The target is an MmcQ/YjbR family DNA-binding protein.

Target sequence: MTISELLLYCMAKPGAEQSVHSDWKATQIKVADVLFALVKEVEDKRPAVSLKASPELAELLREQHVDIRPSRHLNKAHWSTVFLDGSLPDSQIYYLVDASYQQAVRLLSEPTRQQLSR

Starting binder: SRKRRIIRRYLILGQYYADLLQQIRVSPRERRALRRRFRRGIRRLERLIASAEPDARRKGRRVLRLLRRIYDYLSDGSPLSPFRLQ

Predicted structure:
């Protein structure tokens, strides 16, 4: 999966907004100011996305997949970095984006969730 | 116990894949790879349950039913519905 394909998928989520984190050279994708994806590409680094999951699932996924690692910039208990050019099937990357997005939406107030409807 | 922890790990992975497979289509190659992994997991869990204490064995049998339904879904498209494990 390419960074462009990942960004298109993330930005199709209701209420998704992107911005650049200049210090980390990363694209932040938020819903109602809640981060659900952090996308980064560096000169000598592989393209990757950091996504949020429950600590138990995150630990298991890291054990199951060499291409899922603890986040360097975000809370390691919840945030894992998924390499886009590795062995992880695209279906699992898409599901992990969806799961991270839903966790962010669950933090929103009911009025805010209603505003996401289009 | 160590066996209860292993059974819990199988439960978490089974719930993850059951939810994933209900929401997202997988390629034929991904489906075959998952099917092989679930077959191996089922065999390992069966061996674990055979030597487990009664409480862990009961929980393990419930998790086995989940893994077997996922395996059947991956094999022939048998229905996969949300599970509640009691």
């Amino acid at each position: 999966m390419t960074i462009s394909e990942l960004l298109l998928y993330c930005m199709a989520k209701p209420g998704a907004e992107q911005s650049v984190h200049s210090d980390w050279k990363a694209t932040q994708i938020k819903v109602a100011d809640v981060l659900f994806a952090l996308v980064k590409e560096v000169e000598d680094k592989r393209p990757a996305v950091s996504l949020k999951a429950s600590p138990e699932l995150a630990e298991l996924l890291r054990e199951q997949h060499v291409d899922i690692r603890p986040s360097r910039h975000l809370n390691k208990a919840h945030w894992s970095t998924v390499f886009l050019d590795g062995s992880l099937p695209d279906s699992q990357i898409y599901y992990l984006v969806d799961a991270s997005y839903q966790q962010a939406v669950r933090l929103l107030s009911e009025p805010t969730r209603q505003q996401l409807s289009r | 116990s160590r066996k209860r922890r292993i059974i819990r790990r199988y439960l978490i992975l089974g719930q993850y894949y059951a939810d994933l497979l209900q929401q997202i289509r997988v390629s034929p190659r991904e489906r075959r790879a998952l099917r092989r992994r679930f077959r191996r997991g089922i065999r390992r869990l069966e061996r674990l349950i055979a030597s487990a204490e009664p409480d862990a064995r009961r929980k393990g049998r419930r998790v086995l039913r989940l893994l077997r339904r996922i395996y059947d879904y991956l094999s022939d498209g048998s229905p996969l519905s949300p599970f509640r494990l009691q």

All structures and binding changes here are computed predictions, unconfirmed by measurement.

## Round 1

Does the Leu13Met + Leu20Arg + Asp76Gly variant gain or lose affinity compared with its parent, the starting binder? It is predicted to lose affinity and is dropped.

In the parent, Leu13 packs against target Leu60 and Gln64, Leu20 against target Gln92 and Tyr95, and Asp76 has no steady contact. The variant cannot be placed reliably. A charged arginine may suit the packing at position 20 poorly, but no mutation is isolated.

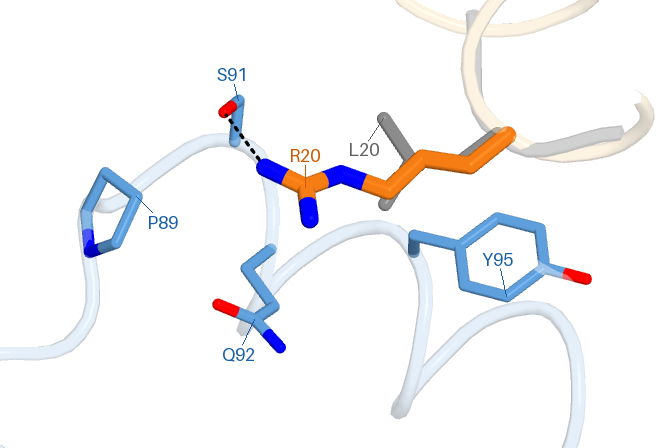
Leu20Arg, with the old side chain gray, the new one orange, and target Pro89, Ser91, Gln92 and Tyr95 blue. Throughout, dashed lines are the polar contacts of just the one model drawn; some don't hold up in repeat predictions, and the text doesn't count them.

## Round 2

After Arg8Asn + Arg9Lys, how well does the binder bind? About as well as before, by prediction, so the parent stays.

Lys9 keeps arginine's positive charge, its salt bridge to target Glu63 and its packing against target Leu60. Asn8 loses the salt bridge to target Glu56, and binder Tyr16 loses its hydrogen bond to target Gln92, with no evident net cost.

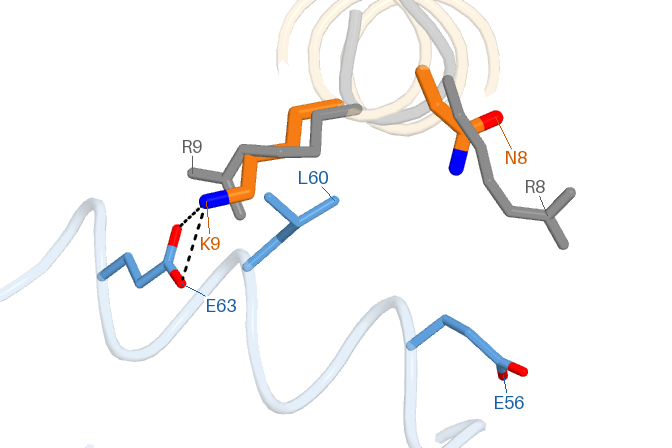
Arg8Asn + Arg9Lys beside target Glu56, Leu60 and Glu63.

## Round 3

What does Ile12Ala + Tyr17Phe do to affinity? It lowers predicted affinity sharply and is discarded.

The parent's Ile12 rests on target Glu56, Leu57 and Leu60, while its Tyr17 touches and hydrogen-bonds to target Gln92. The variant yields no dependable complex. Alanine removes hydrophobic bulk and phenylalanine removes a hydroxyl; either loss could matter.

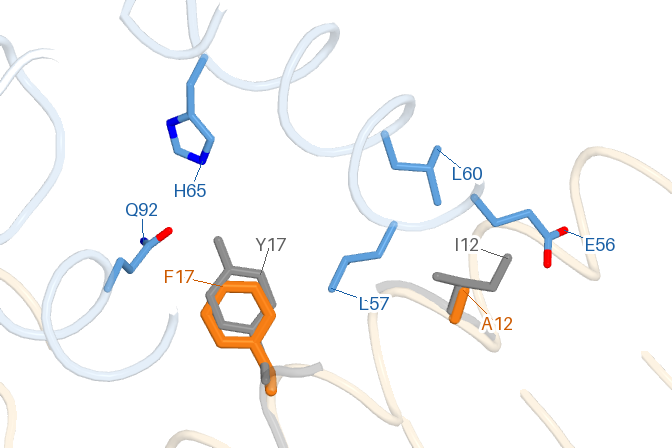
Ile12Ala + Tyr17Phe overlaid on the parent's pose, with target Glu56, Leu57, Leu60 and Gln92.

## Round 4

Does the Ile12Val + Leu20Gln variant gain or lose affinity? It loses computed affinity, and the parent stands.

Its position on the target is uncertain. Valine shortens the side chain lying against target Leu57 and Leu60, and glutamine puts a polar amide where leucine meets target Tyr95. Both could weaken hydrophobic packing.

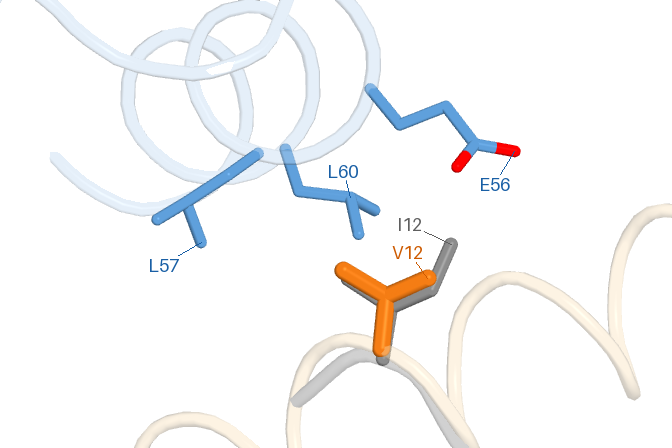
Ile12Val beside target Glu56, Leu57 and Leu60.

## Round 5

After Leu13Arg + Tyr17Gln + Ile24Ser, how well does the binder bind? It is expected to bind less well, so none is kept.

Polar or charged groups replace three packing side chains: Leu13 against target Leu60 and Gln64, Tyr17 against target Gln92, and the loop's Ile24 against target Ser91, Tyr94 and Tyr95. No trustworthy new contacts emerge, and the effects cannot be separated.

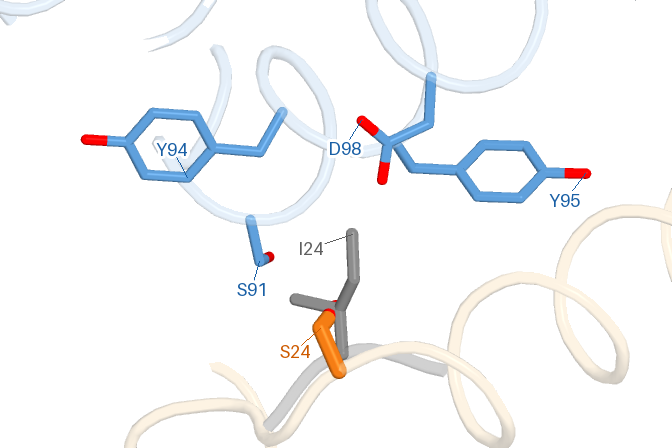
Ile24Ser overlaid on the parent's pose, with target Ser91, Tyr94, Tyr95 and Asp98.

## Round 6

What does Leu20Phe do to affinity? It lowers modelled affinity and is set aside.

Binder Leu20 lies against target Gln92 and Tyr95. The larger ring may be hard to accommodate in this particular parent, but without a reliable placement the contacts cannot say.

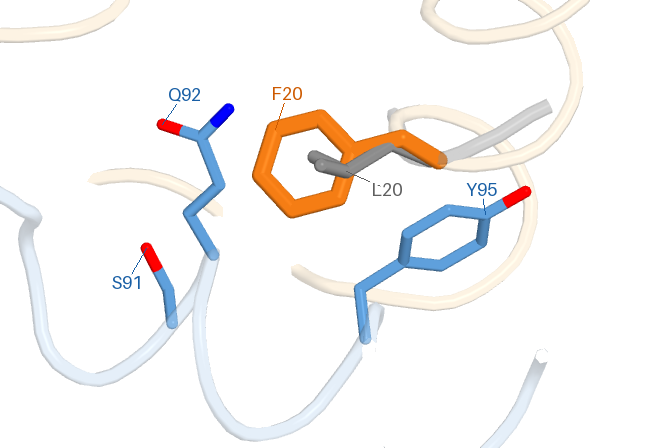
Leu20Phe beside target Ser91, Gln92 and Tyr95.

## Round 7

Does the Arg37Lys + Asp76Asn variant gain or lose affinity? It gains predicted affinity and becomes the parent.

In the binder's second helix, Arg37 hydrogen-bonds to target Gln64, which Lys37 only grazes here. Position 76, in the third helix, has no lasting target contact before or after. The contacts do not explain the gain.

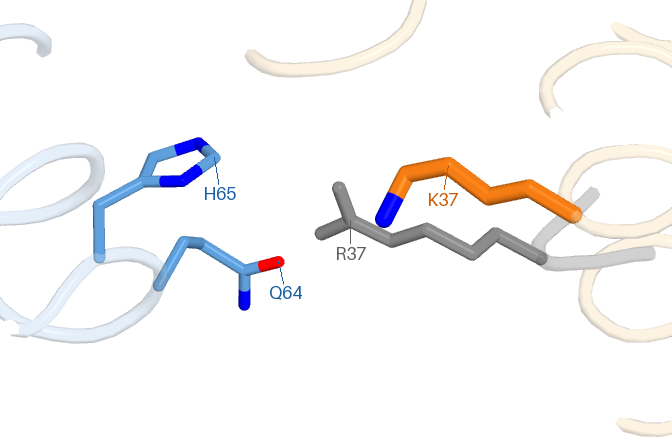
Arg37Lys beside target Gln64 and His65.

## Round 8

After Gln23Lys + Leu67Val + Tyr73His, how well does the binder bind? Better than before, by computation, and all three carry forward.

Gln23 brushes target Tyr95 and Asp98, while Lys23 brushes only Tyr95, so no salt bridge can be credited. Binder positions 67 and 73 make no steady target contact in either form, leaving the cause unclear.

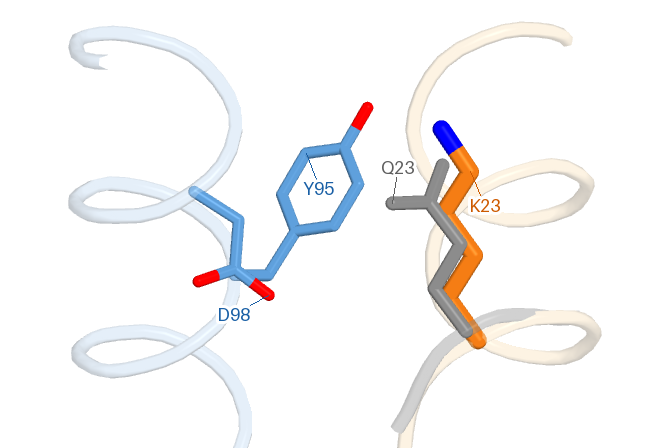
Gln23Lys beside target Tyr95 and Asp98.

## Round 9

What does Tyr16Gln + Leu20His do to affinity? It greatly lowers predicted affinity, and the parent is retained.

Binder Tyr16 nestles among target Leu57, Leu61, Tyr95 and Leu96 and hydrogen-bonds to target Gln92. Leu20, a helical turn away, shares Gln92 and Tyr95. The variant finds no convincing placement, plausibly because these more polar replacements cover the hydrophobic patch poorly.

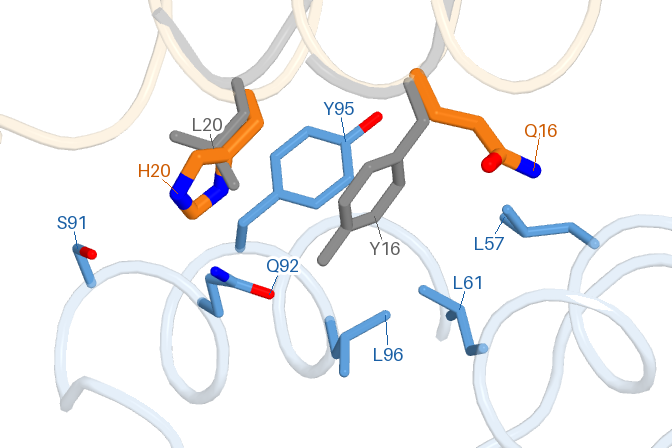
Tyr16Gln + Leu20His overlaid on the parent's pose, with target Leu57, Leu61, Gln92, Tyr95 and Leu96.

## Round 10

Does the Ile24Ser variant gain or lose affinity? It is computed to gain affinity and is the new parent.

Ile24 packs against target Ser91 and Tyr95, which Ser24 scarcely reaches. Reduced contact does not explain a gain, though a small polar residue may suit this binder loop. The same mutation appears in round 5, showing that a losing combination can include a useful change.

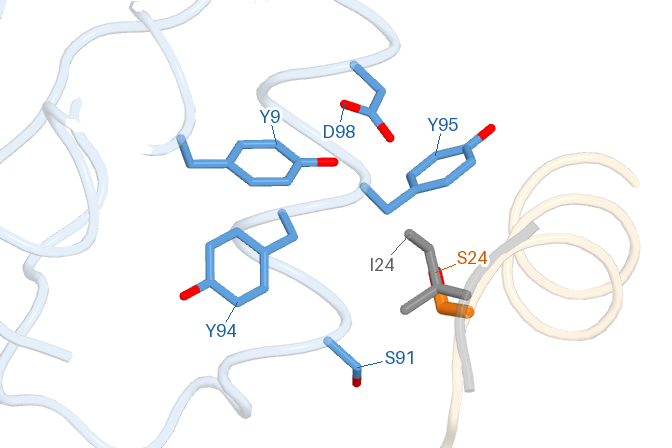
Ile24Ser beside target Ser91, Tyr94, Tyr95 and Asp98.

## Round 11

After Leu20Phe + Glu30Leu, how well does the binder bind? It is predicted to bind better, and both are kept.

Phe20 retains leucine's contacts with target Gln92 and Tyr95 and adds target Ser91. Leu30 gives up glutamate's hydrogen bond to target Gln92 but still meets target Pro89, a suitably nonpolar partner. Given round 6, the ring's value appears to depend on the surrounding binder sequence.

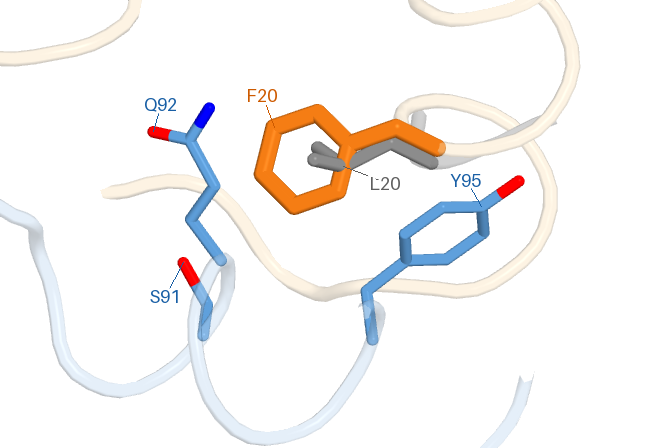
Leu20Phe beside target Ser91, Gln92 and Tyr95.

## Round 12

What does Tyr16Phe + Arg25Glu do to affinity? It lowers computed affinity steeply and is dropped.

Phe16 keeps tyrosine's hydrophobic contacts but cannot hydrogen-bond to target Gln92. Binder position 25 reverses charge while still just skimming target Ser91. The missing hydroxyl is a suspect, but that bond also disappears in round 2 without a net penalty, so the charge reversal may contribute.

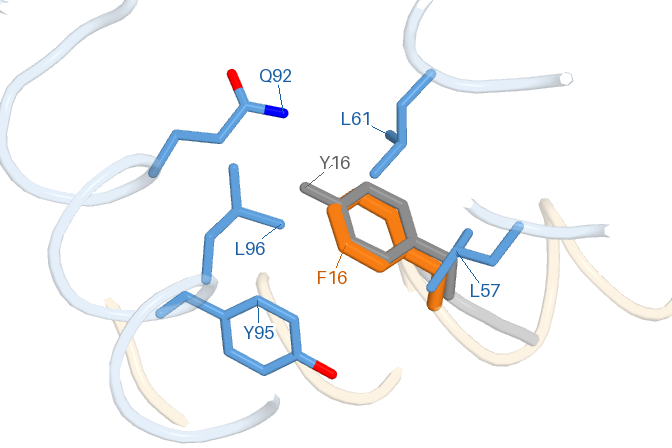
Tyr16Phe among target Leu57, Leu61, Gln92, Tyr95 and Leu96.

## Round 13

Does the Phe20Leu variant gain or lose affinity? It loses modelled affinity, so Phe20 stays.

Leucine still meets target Gln92 and Tyr95 but no longer packs against target Ser91. This single reversal shows that phenylalanine is favored in the current parent, probably for its broader reach.

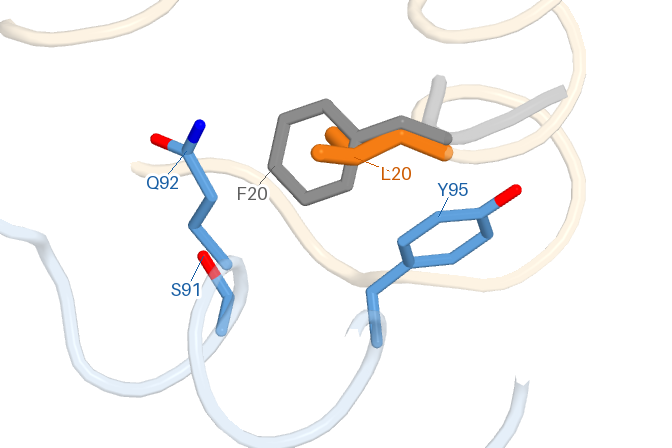
Phe20Leu beside target Ser91, Gln92 and Tyr95.

## Round 14

After Asp19Leu, how well does the binder bind? Far less well, by prediction, and Asp19 remains.

Binder Asp19 both touches and hydrogen-bonds to target Tyr95. Leucine's side chain cannot make that bond, and the variant has no well-defined binding mode. This suggests the site needs a polar partner more than extra hydrophobic surface.

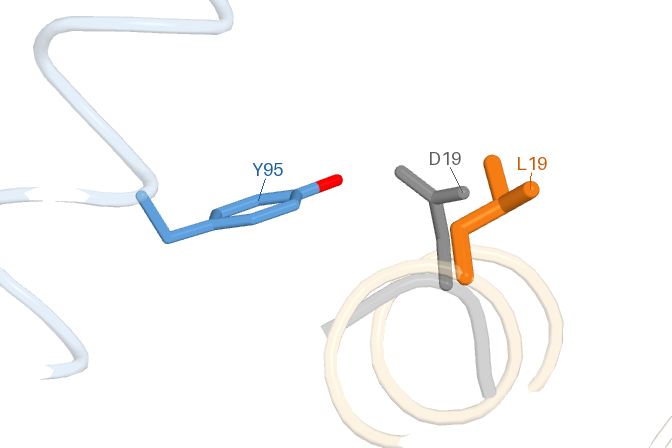
Asp19Leu overlaid on the parent's pose, with target Tyr95.

## Round 15

What does Phe20Trp do to affinity? Nothing meaningful; predicted affinity holds steady, and the parent is unchanged.

Trp20 keeps the packing against target Ser91, Gln92 and Tyr95 and adds hydrogen bonding to Ser91, including its backbone. Meanwhile, binder Lys37 loses the hydrogen bond it makes to target Gln64 in the current parent. The changes may offset each other.

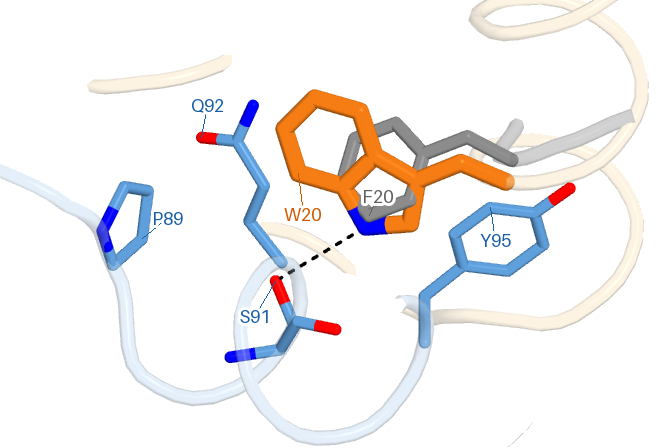
Phe20Trp beside target Pro89, Ser91, Gln92 and Tyr95.

## Round 16

Does the Arg8Ala + Lys37His variant gain or lose affinity? It is expected to lose a great deal and is discarded.

The parent's Arg8 forms a salt bridge with target Glu56, and its Lys37 hydrogen-bonds to target Gln64. The variant's contacts are unresolved. Rounds 2 and 15 each tolerate losing one of these links, so the cause may be their joint loss or the particular replacements.

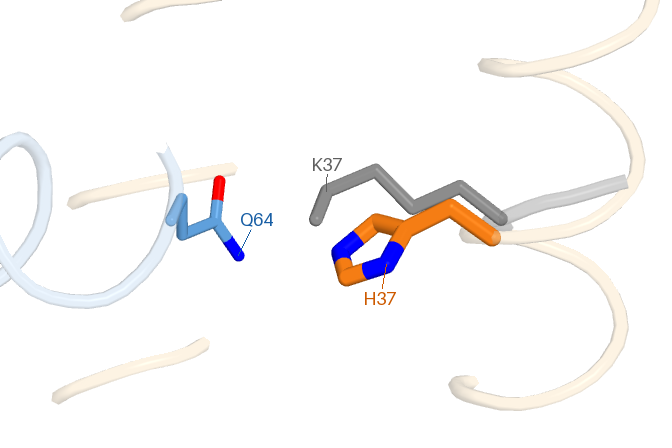
Lys37His beside target Gln64.

## What the predictions favor

The best design comes from round 11 and is predicted to bind far better than the start, in a confidently modelled complex. It carries Leu20Phe + Gln23Lys + Ile24Ser + Glu30Leu + Arg37Lys + Leu67Val + Tyr73His + Asp76Asn.

Final binder: SRKRRIIRRYLILGQYYADFLQKSRVSPRLRRALRRKFRRGIRRLERLIASAEPDARRKGRRVLRLVRRIYDHLSNGSPLSPFRLQ

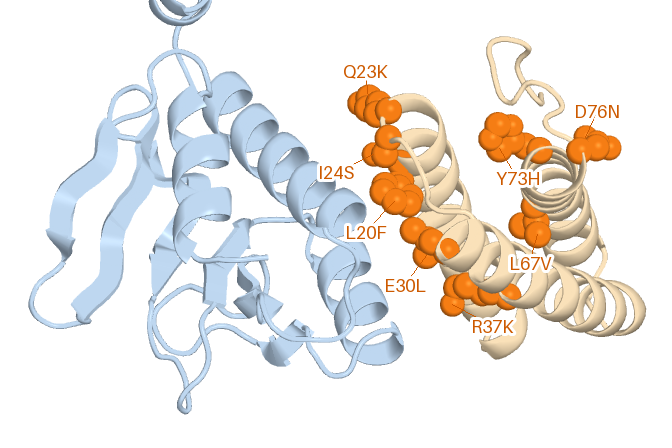
The final complex, with the target pale blue, the binder pale orange and side chains that differ from the start as orange spheres.

The binder's first helix carries most of the interface. The predictions favor hydrophobic Ile12 and Leu13 around target Leu60, and Tyr16 among target Leu57, Leu61, Tyr95 and Leu96, although these are tested only in combinations. Single mutations support Asp19 as a hydrogen-bond partner for target Tyr95, a small polar Ser24 and, in the later sequence only, an aromatic ring at position 20.

Around this core, the favored design pairs positive residues at 8 and 9 with target Glu56 and Glu63, nonpolar Leu30 with target Pro89, and hydrogen-bonding Lys37 with target Gln64. The predictions argue against shrinking binder position 12, putting strongly polar side chains at 13, 16 or 20, or making 19 hydrophobic. They also disfavor Tyr16Phe + Arg25Glu and replacing Arg8 and Lys37 together.